An aspartate sits in a short loop between two helices of our target, a KTSC domain-containing protein, putting a negative charge among alanines, a leucine and a proline. The binder facing this patch is an antibody Fv, with chains VH and VL.

Target sequence: MRPREEFFSREDRYSLGFDDESGRYVVSSPVSTGVVDYEEYFELTASQYAQMLADPATAVTFIEECRRREHDDLLMQQPGWNRGTPV

Starting design: VH: QVQLVQSGAEVKKPGASVKVSCKAFGYTFTKYIMHWVRQAPGQGLEWVGWIVINIGGTNYAQKFQGRVTMTRDTSISTAYMELSRLRSDDTAVYYCARTQYGITELDIWGQGTMVTVSS VL: DIQMTQSPSSVSASVGDRVTIACRASESIKKRLNWYQQRPGKAPQLLIYAADNLHSGVPSRFSGSGSGTDFTLTINSLQPEDFATYYCQQNSNGIFTFGGGTKLEIK

Structure prediction before any mutation:
């Protein structure tokens, strides 16, 4: 998955973008297995995406929930048995 | 130079509508968010809402929900705010101001547009 | 919605004085607090962002501090051009909120 990035937060370590292949807005954050680093992507509605672009506090709240695995139903790619942990 | 230039003063009767324009210069219009903020005479600043220019998504303060519409025309780098069913307490200077994505500071403001609502 | 309480509503001071203006949020906003200066008849201008960072071109006599719910703008050695109204601002859930303003008047 290679979404078009519209915004990246270095401080809070997340990206907001659009995935042309699925036609969906996404938020992503980095995870690591200790050996491999990759991004986990979560689907957003257009309304959520606009709000997160305008309000970093909303984005941070949502991504912290994702890091606690509270939004796994929104994962664009289902994890395997060796799922990375938030970095 | 980065600047926002607003349309001229308006005088309206109660019940009418007003549409204020805000033309952007010197930056990539579609990479920003436009806010509208008003100030009644002798009063403080009051946020009206924002529009994400690229996708057109909006968010309005609750007190304006149903009376305000924010739009844009990217071909002329211009944002608009329309306020309907005007009342005398809508008399104010209306400002446009921008933010960048993921940022909350309003770094560039328009000069303001006085809207007067009187019988 | 997060409420912003700004105090005092006005202050009278002389050139050379030190002035402190307070802003309180109804819940923690970390350092997500901006300050604006508005001179009479002019649009507001960004002064300080993220609680304590001076915007480009702002004189060093201005400083901001605070985190969480309590924030302070300090102006050291007031100059004639500093007589203006000052506003704090934050956002929550994409809703922007200004304090009520502090008018700084010449004594």

Every structure and binding effect here is computed, and none is measured. Residues are numbered sequentially along each chain, not by an antibody scheme. Each round tests a mutation against the incumbent, the best design so far, and only a mutation that improves on it is carried forward.

## Round 1: VL 53

Problem: What does VL N53→K do in CDR-L2?

Solution: The variant is predicted to bind far more weakly. The asparagine has no consistent contact with the target, and the lysine variant cannot be placed reliably, so contacts do not explain the drop.

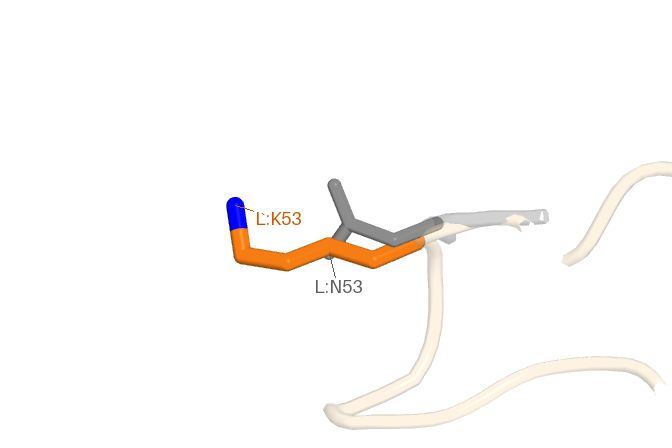
VL N53→K overlaid on the earlier pose, with the old side chain gray, the new one orange, and no target residue (blue elsewhere) close enough to draw. Each close-up shows one of several predicted models, with close polar atoms joined by dashes; a bond that most other predictions lack is treated as absent in the text.

## Round 2: VL 93

Problem: How does VL N93→Y fare in CDR-L3?

Solution: Predicted affinity is much lower. The asparagine makes backbone hydrogen bonds to target Q51 and D55, the loop aspartate. With tyrosine, no dependable pose emerges, perhaps because the ring crowds that close approach.

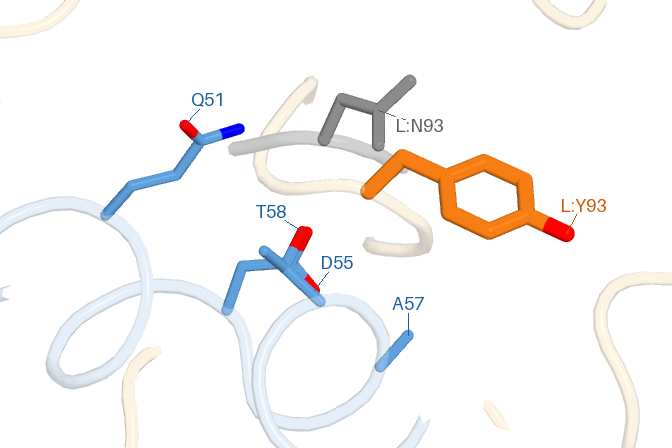
VL N93→Y on the earlier pose, with target Q51, D55, A57 and T58.

## Round 3: VL 94

Problem: Next door, what follows from VL G94→N?

Solution: It is predicted to diminish binding sharply. The glycine has a backbone hydrogen bond to target D55, while the variant's placement is uncertain. The loop may need glycine's small size or flexibility.

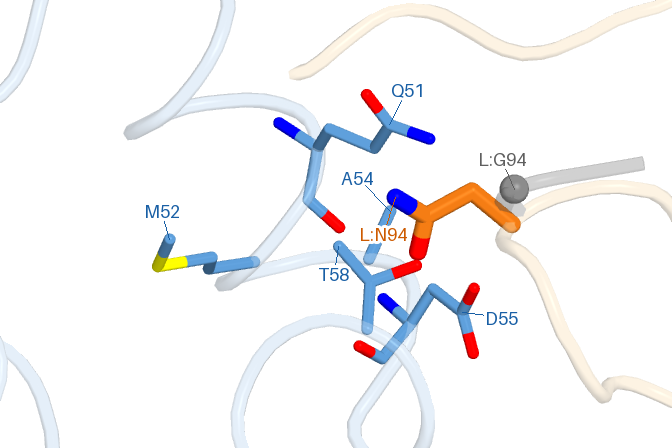
VL G94→N on the earlier pose, near target Q51, A54 and D55.

## Round 4: VH 50

Problem: What happens with VH W50→R in CDR-H2?

Solution: The mutation is predicted to destabilize the complex severely. Tryptophan lies against target A50, Q51 and A54, and the arginine variant finds no convincing pose. A flexible, charged side chain probably cannot replace a broad ring over these alanines.

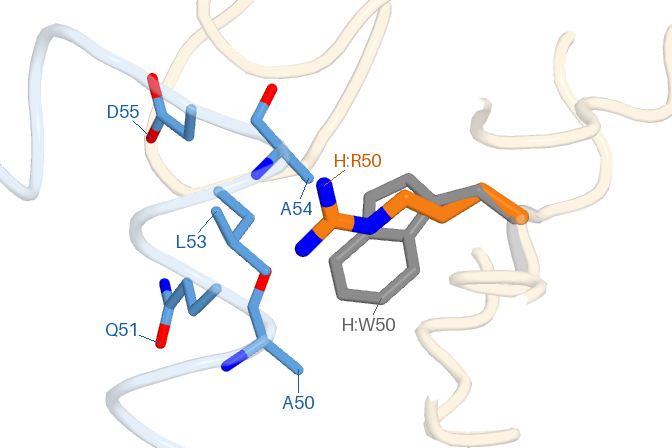
VH W50→R on the earlier pose, facing target A50, Q51 and A54.

## Round 5: VL 93

Problem: How does a smaller residue, VL N93→S, compare?

Solution: Predicted affinity is about the same, so the incumbent stays. Serine keeps the backbone hydrogen bond to target D55, though the bond to target Q51 goes, as does the salt bridge from VH K31 to target E6. Set beside tyrosine, this suggests that compactness matters here.

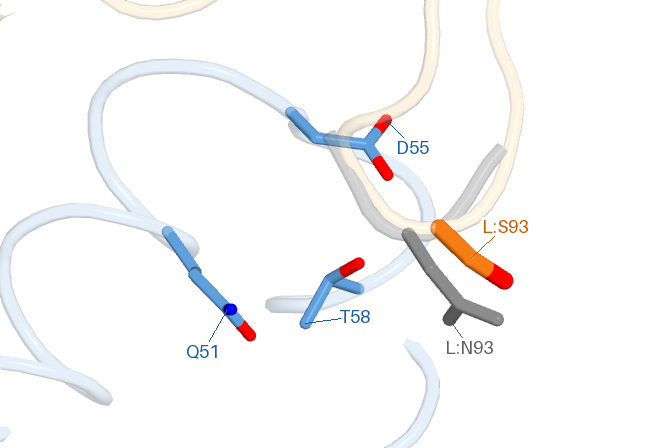
VL N93→S with target Q51, D55 and T58.

## Round 6: VH 102

Problem: What is the effect of VH G102→W in CDR-H3?

Solution: This design is predicted to bind much more weakly. Glycine pairs backbone to backbone with target L53 through a hydrogen bond. Tryptophan leaves the binding mode unresolved, and likely lacks room where the main chains run so close.

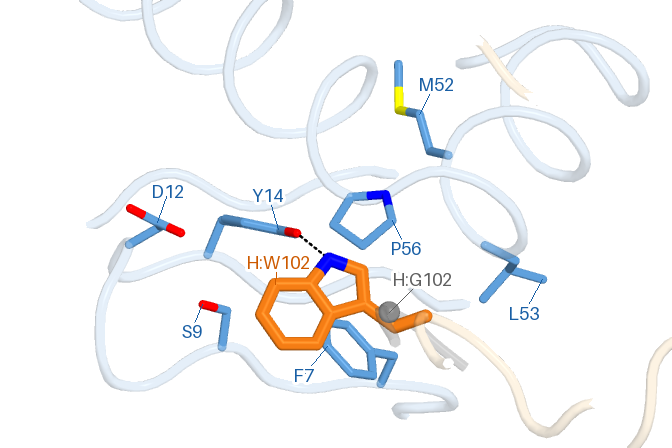
VH G102→W among target F7, Y14, L53 and P56.

## Round 7: VH 104

Problem: Further along CDR-H3, what about VH T104→R?

Solution: Predicted affinity is far lower. Threonine rests on target P56, whereas the arginine variant has no trustworthy pose. A long, charged side chain may fit poorly against the proline ring.

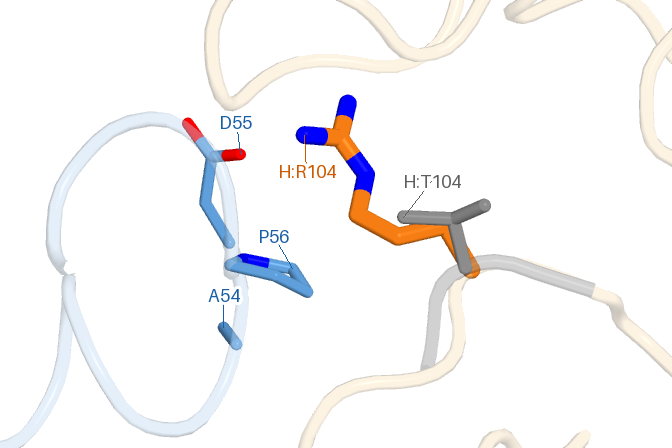
VH T104→R beside target A54, D55 and P56.

## Round 8: VH 99

Problem: What does VH T99→Q do at the start of CDR-H3?

Solution: It is predicted to diminish binding greatly. Threonine makes no lasting target contact and the variant's pose is uncertain, so the contacts offer no explanation.

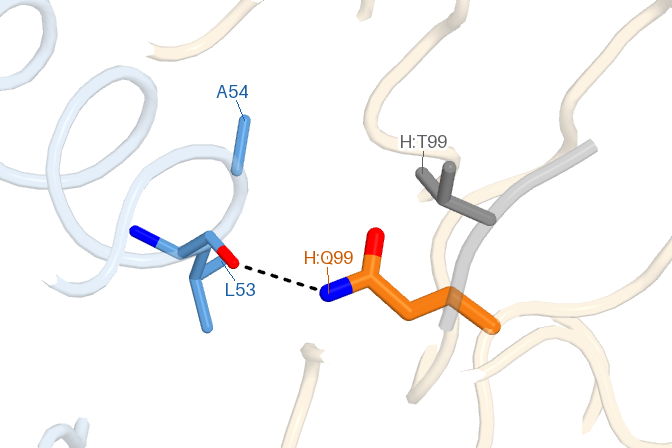
VH T99→Q with target L53 and A54.

## Round 9: VH 103

Problem: How does VH I103→R play out in the same loop?

Solution: The variant is predicted to bind more tightly and becomes the incumbent. Isoleucine only grazes target A54, and arginine brushes target A54 and P56, while VH G102 loses its hydrogen bond to target L53. These contacts do not account for the gain, though a charged residue may suit a position with so little packing.

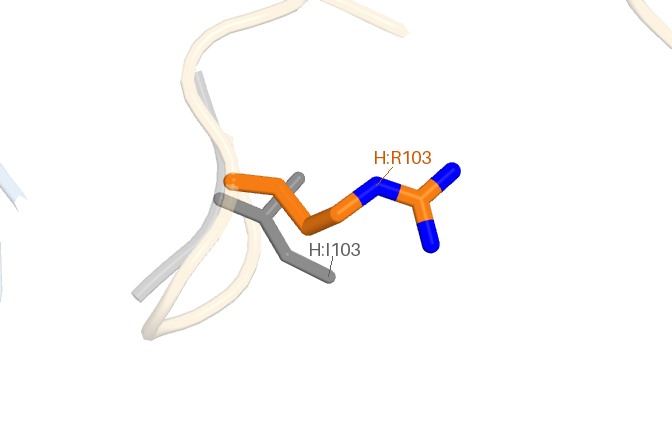
VH I103→R, with no target residue near enough to draw.

## Round 10: VH 33

Problem: What comes of VH I33→D in CDR-H1?

Solution: It is predicted to destabilize the complex badly. Isoleucine sits against target A54, and the aspartate variant cannot be positioned with confidence. Burying a carboxylate against a methyl group is probably costly.

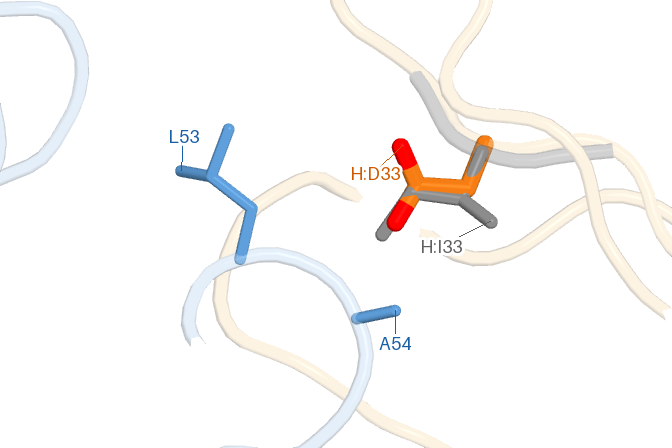
VH I33→D on the earlier pose, with target L53 and A54.

## Round 11: VH 57

Problem: What happens when VH G57→V adds a side chain to CDR-H2?

Solution: The mutation is predicted to boost binding and is carried forward. Glycine hardly reaches target A50, but valine nestles against target A46 and A50, plausibly covering more nonpolar surface on the helix.

Elsewhere, VH I33 gains packing with target L53, and VH G102 recovers its backbone bond to that residue. In exchange, VH N54 loses a hydrogen bond to target E6, and VH I55 comes off target A50.

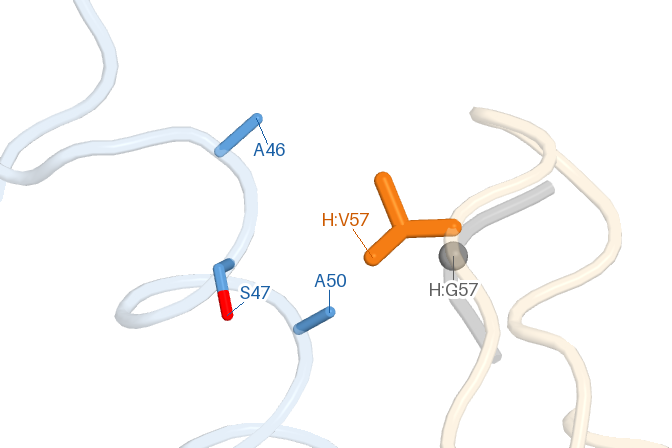
VH G57→V with target A46, S47 and A50.

## Round 12: VL 91

Problem: Back in CDR-L3, how does VL N91→V fare?

Solution: Predicted affinity is higher, and valine joins the incumbent. Asparagine's hydrogen bond to target D55 gives way to packing against the same residue. One possible reason is that the bond did not repay the cost of stripping water from the amide.

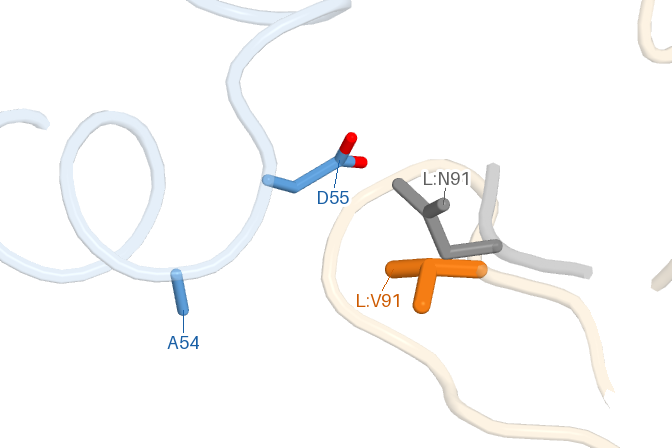
VL N91→V beside target A54 and D55.

## Round 13: VL 32

Problem: What does VL R32→Y do in CDR-L1?

Solution: Predicted binding hardly moves, and arginine stays. Arginine leans on target A57, while tyrosine covers target P56 as well, without an evident benefit.

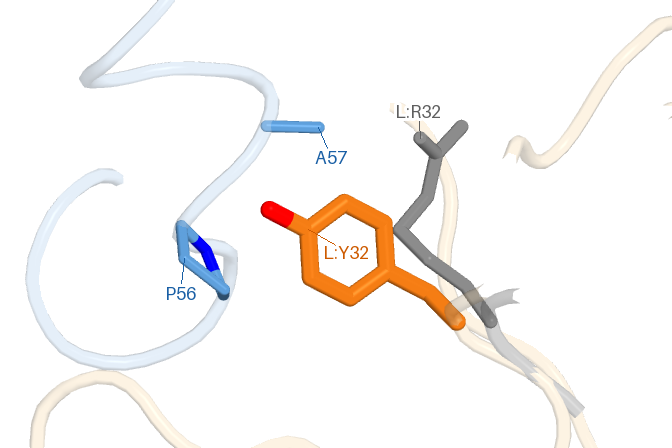
VL R32→Y with target P56 and A57.

## Round 14: VH 99

Problem: How does VH T99→Q behave on the present incumbent?

Solution: Predicted affinity is essentially unchanged, so threonine remains. Where threonine has no regular contact, glutamine presses against target A54 and hydrogen bonds to its backbone. The contrast with round 8 suggests that the effect depends on the surrounding sequence, though none of the intervening mutations can be singled out.

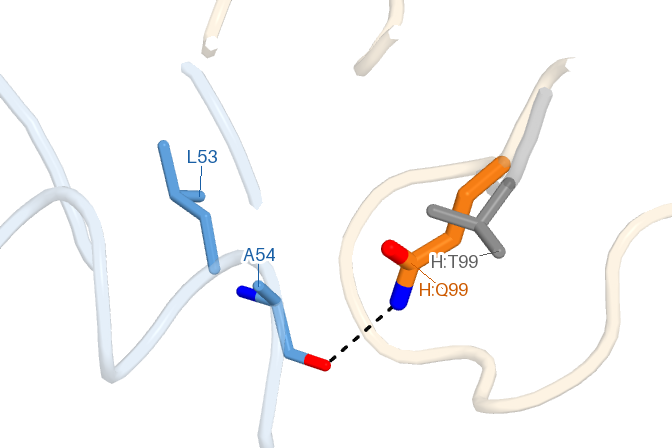
VH T99→Q alongside target L53 and A54.

## Round 15: VH 54

Problem: What follows from VH N54→H in CDR-H2?

Solution: The variant is predicted to bind about as tightly and is not kept. Asparagine only skims target E6 and histidine has no steady partner, so little seems to be at stake.

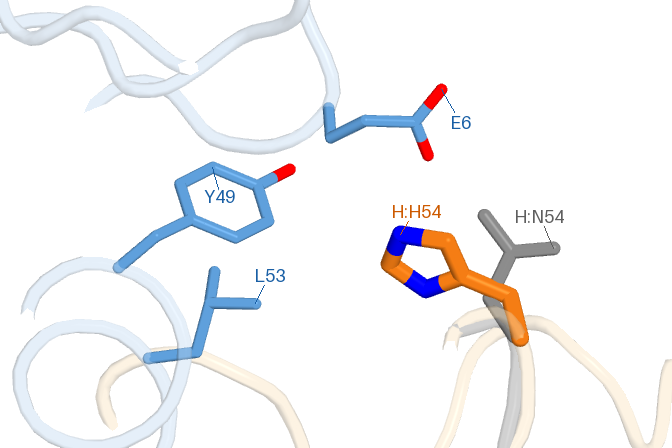
VH N54→H with target E6, Y49 and L53.

## Round 16: VH 57

Problem: What does an extra carbon, VH V57→I, do?

Solution: Predicted affinity holds level, and valine stays. Both side chains lie against target A46 and A50, suggesting that valine already covers the useful surface.

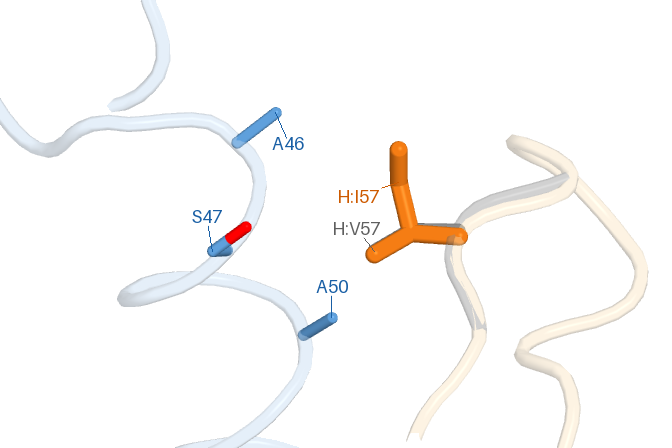
VH V57→I with target A46, S47 and A50.

## Round 17: VH 54

Problem: How does VH N54→S compare?

Solution: It is predicted to leave binding much as it is, and the incumbent stands. Serine, like histidine, gives up the faint contact with target E6, which appears dispensable.

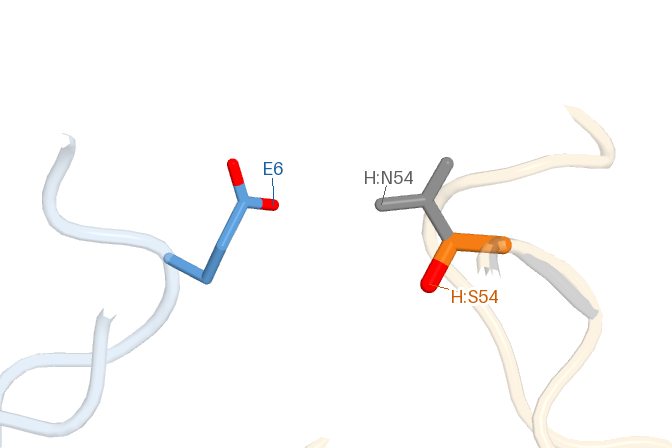
VH N54→S near target E6.

## What this target wants

The best design carries VH I103→R, VH G57→V and VL N91→V. It is predicted to bind far more tightly than the start, with a confidently modelled interface.

Final design: VH: QVQLVQSGAEVKKPGASVKVSCKAFGYTFTKYIMHWVRQAPGQGLEWVGWIVINIGVTNYAQKFQGRVTMTRDTSISTAYMELSRLRSDDTAVYYCARTQYGRTELDIWGQGTMVTVSS VL: DIQMTQSPSSVSASVGDRVTIACRASESIKKRLNWYQQRPGKAPQLLIYAADNLHSGVPSRFSGSGSGTDFTLTINSLQPEDFATYYCQQVSNGIFTFGGGTKLEIK

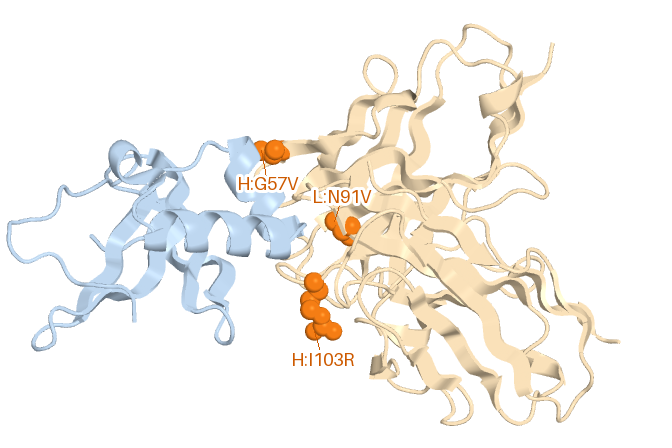
The whole final complex, with the target pale blue, the binder pale orange, and side chains that differ from the start as orange spheres.

The predictions favor nonpolar cover for the target helix bearing A46, A50, L53 and A54: tryptophan at VH 50, isoleucine at VH 33, and valine or isoleucine at VH 57. VH V52, I55 and Y101 extend the packing and VH K31 forms a salt bridge with target E6, although no round tests them.

Around target D55, they favor valine at VL 91 and backbone hydrogen bonds from small residues, namely asparagine or serine at VL 93 and glycine at VL 94. In CDR-H3, they favor glycine at VH 102 against target L53, threonine at VH 104 against target P56, and arginine at the lightly engaged VH 103. VH 54 and VL 32 tolerate the alternatives tried.

The changes to avoid, by these predictions, are added bulk at VH 102, VL 93 and VL 94, and charge at the packing positions VH 33, 50 and 104. Positions without steady contacts also need care: lysine at VL 53 sharply lowers predicted affinity, and glutamine at VH 99 does so in one background but not another.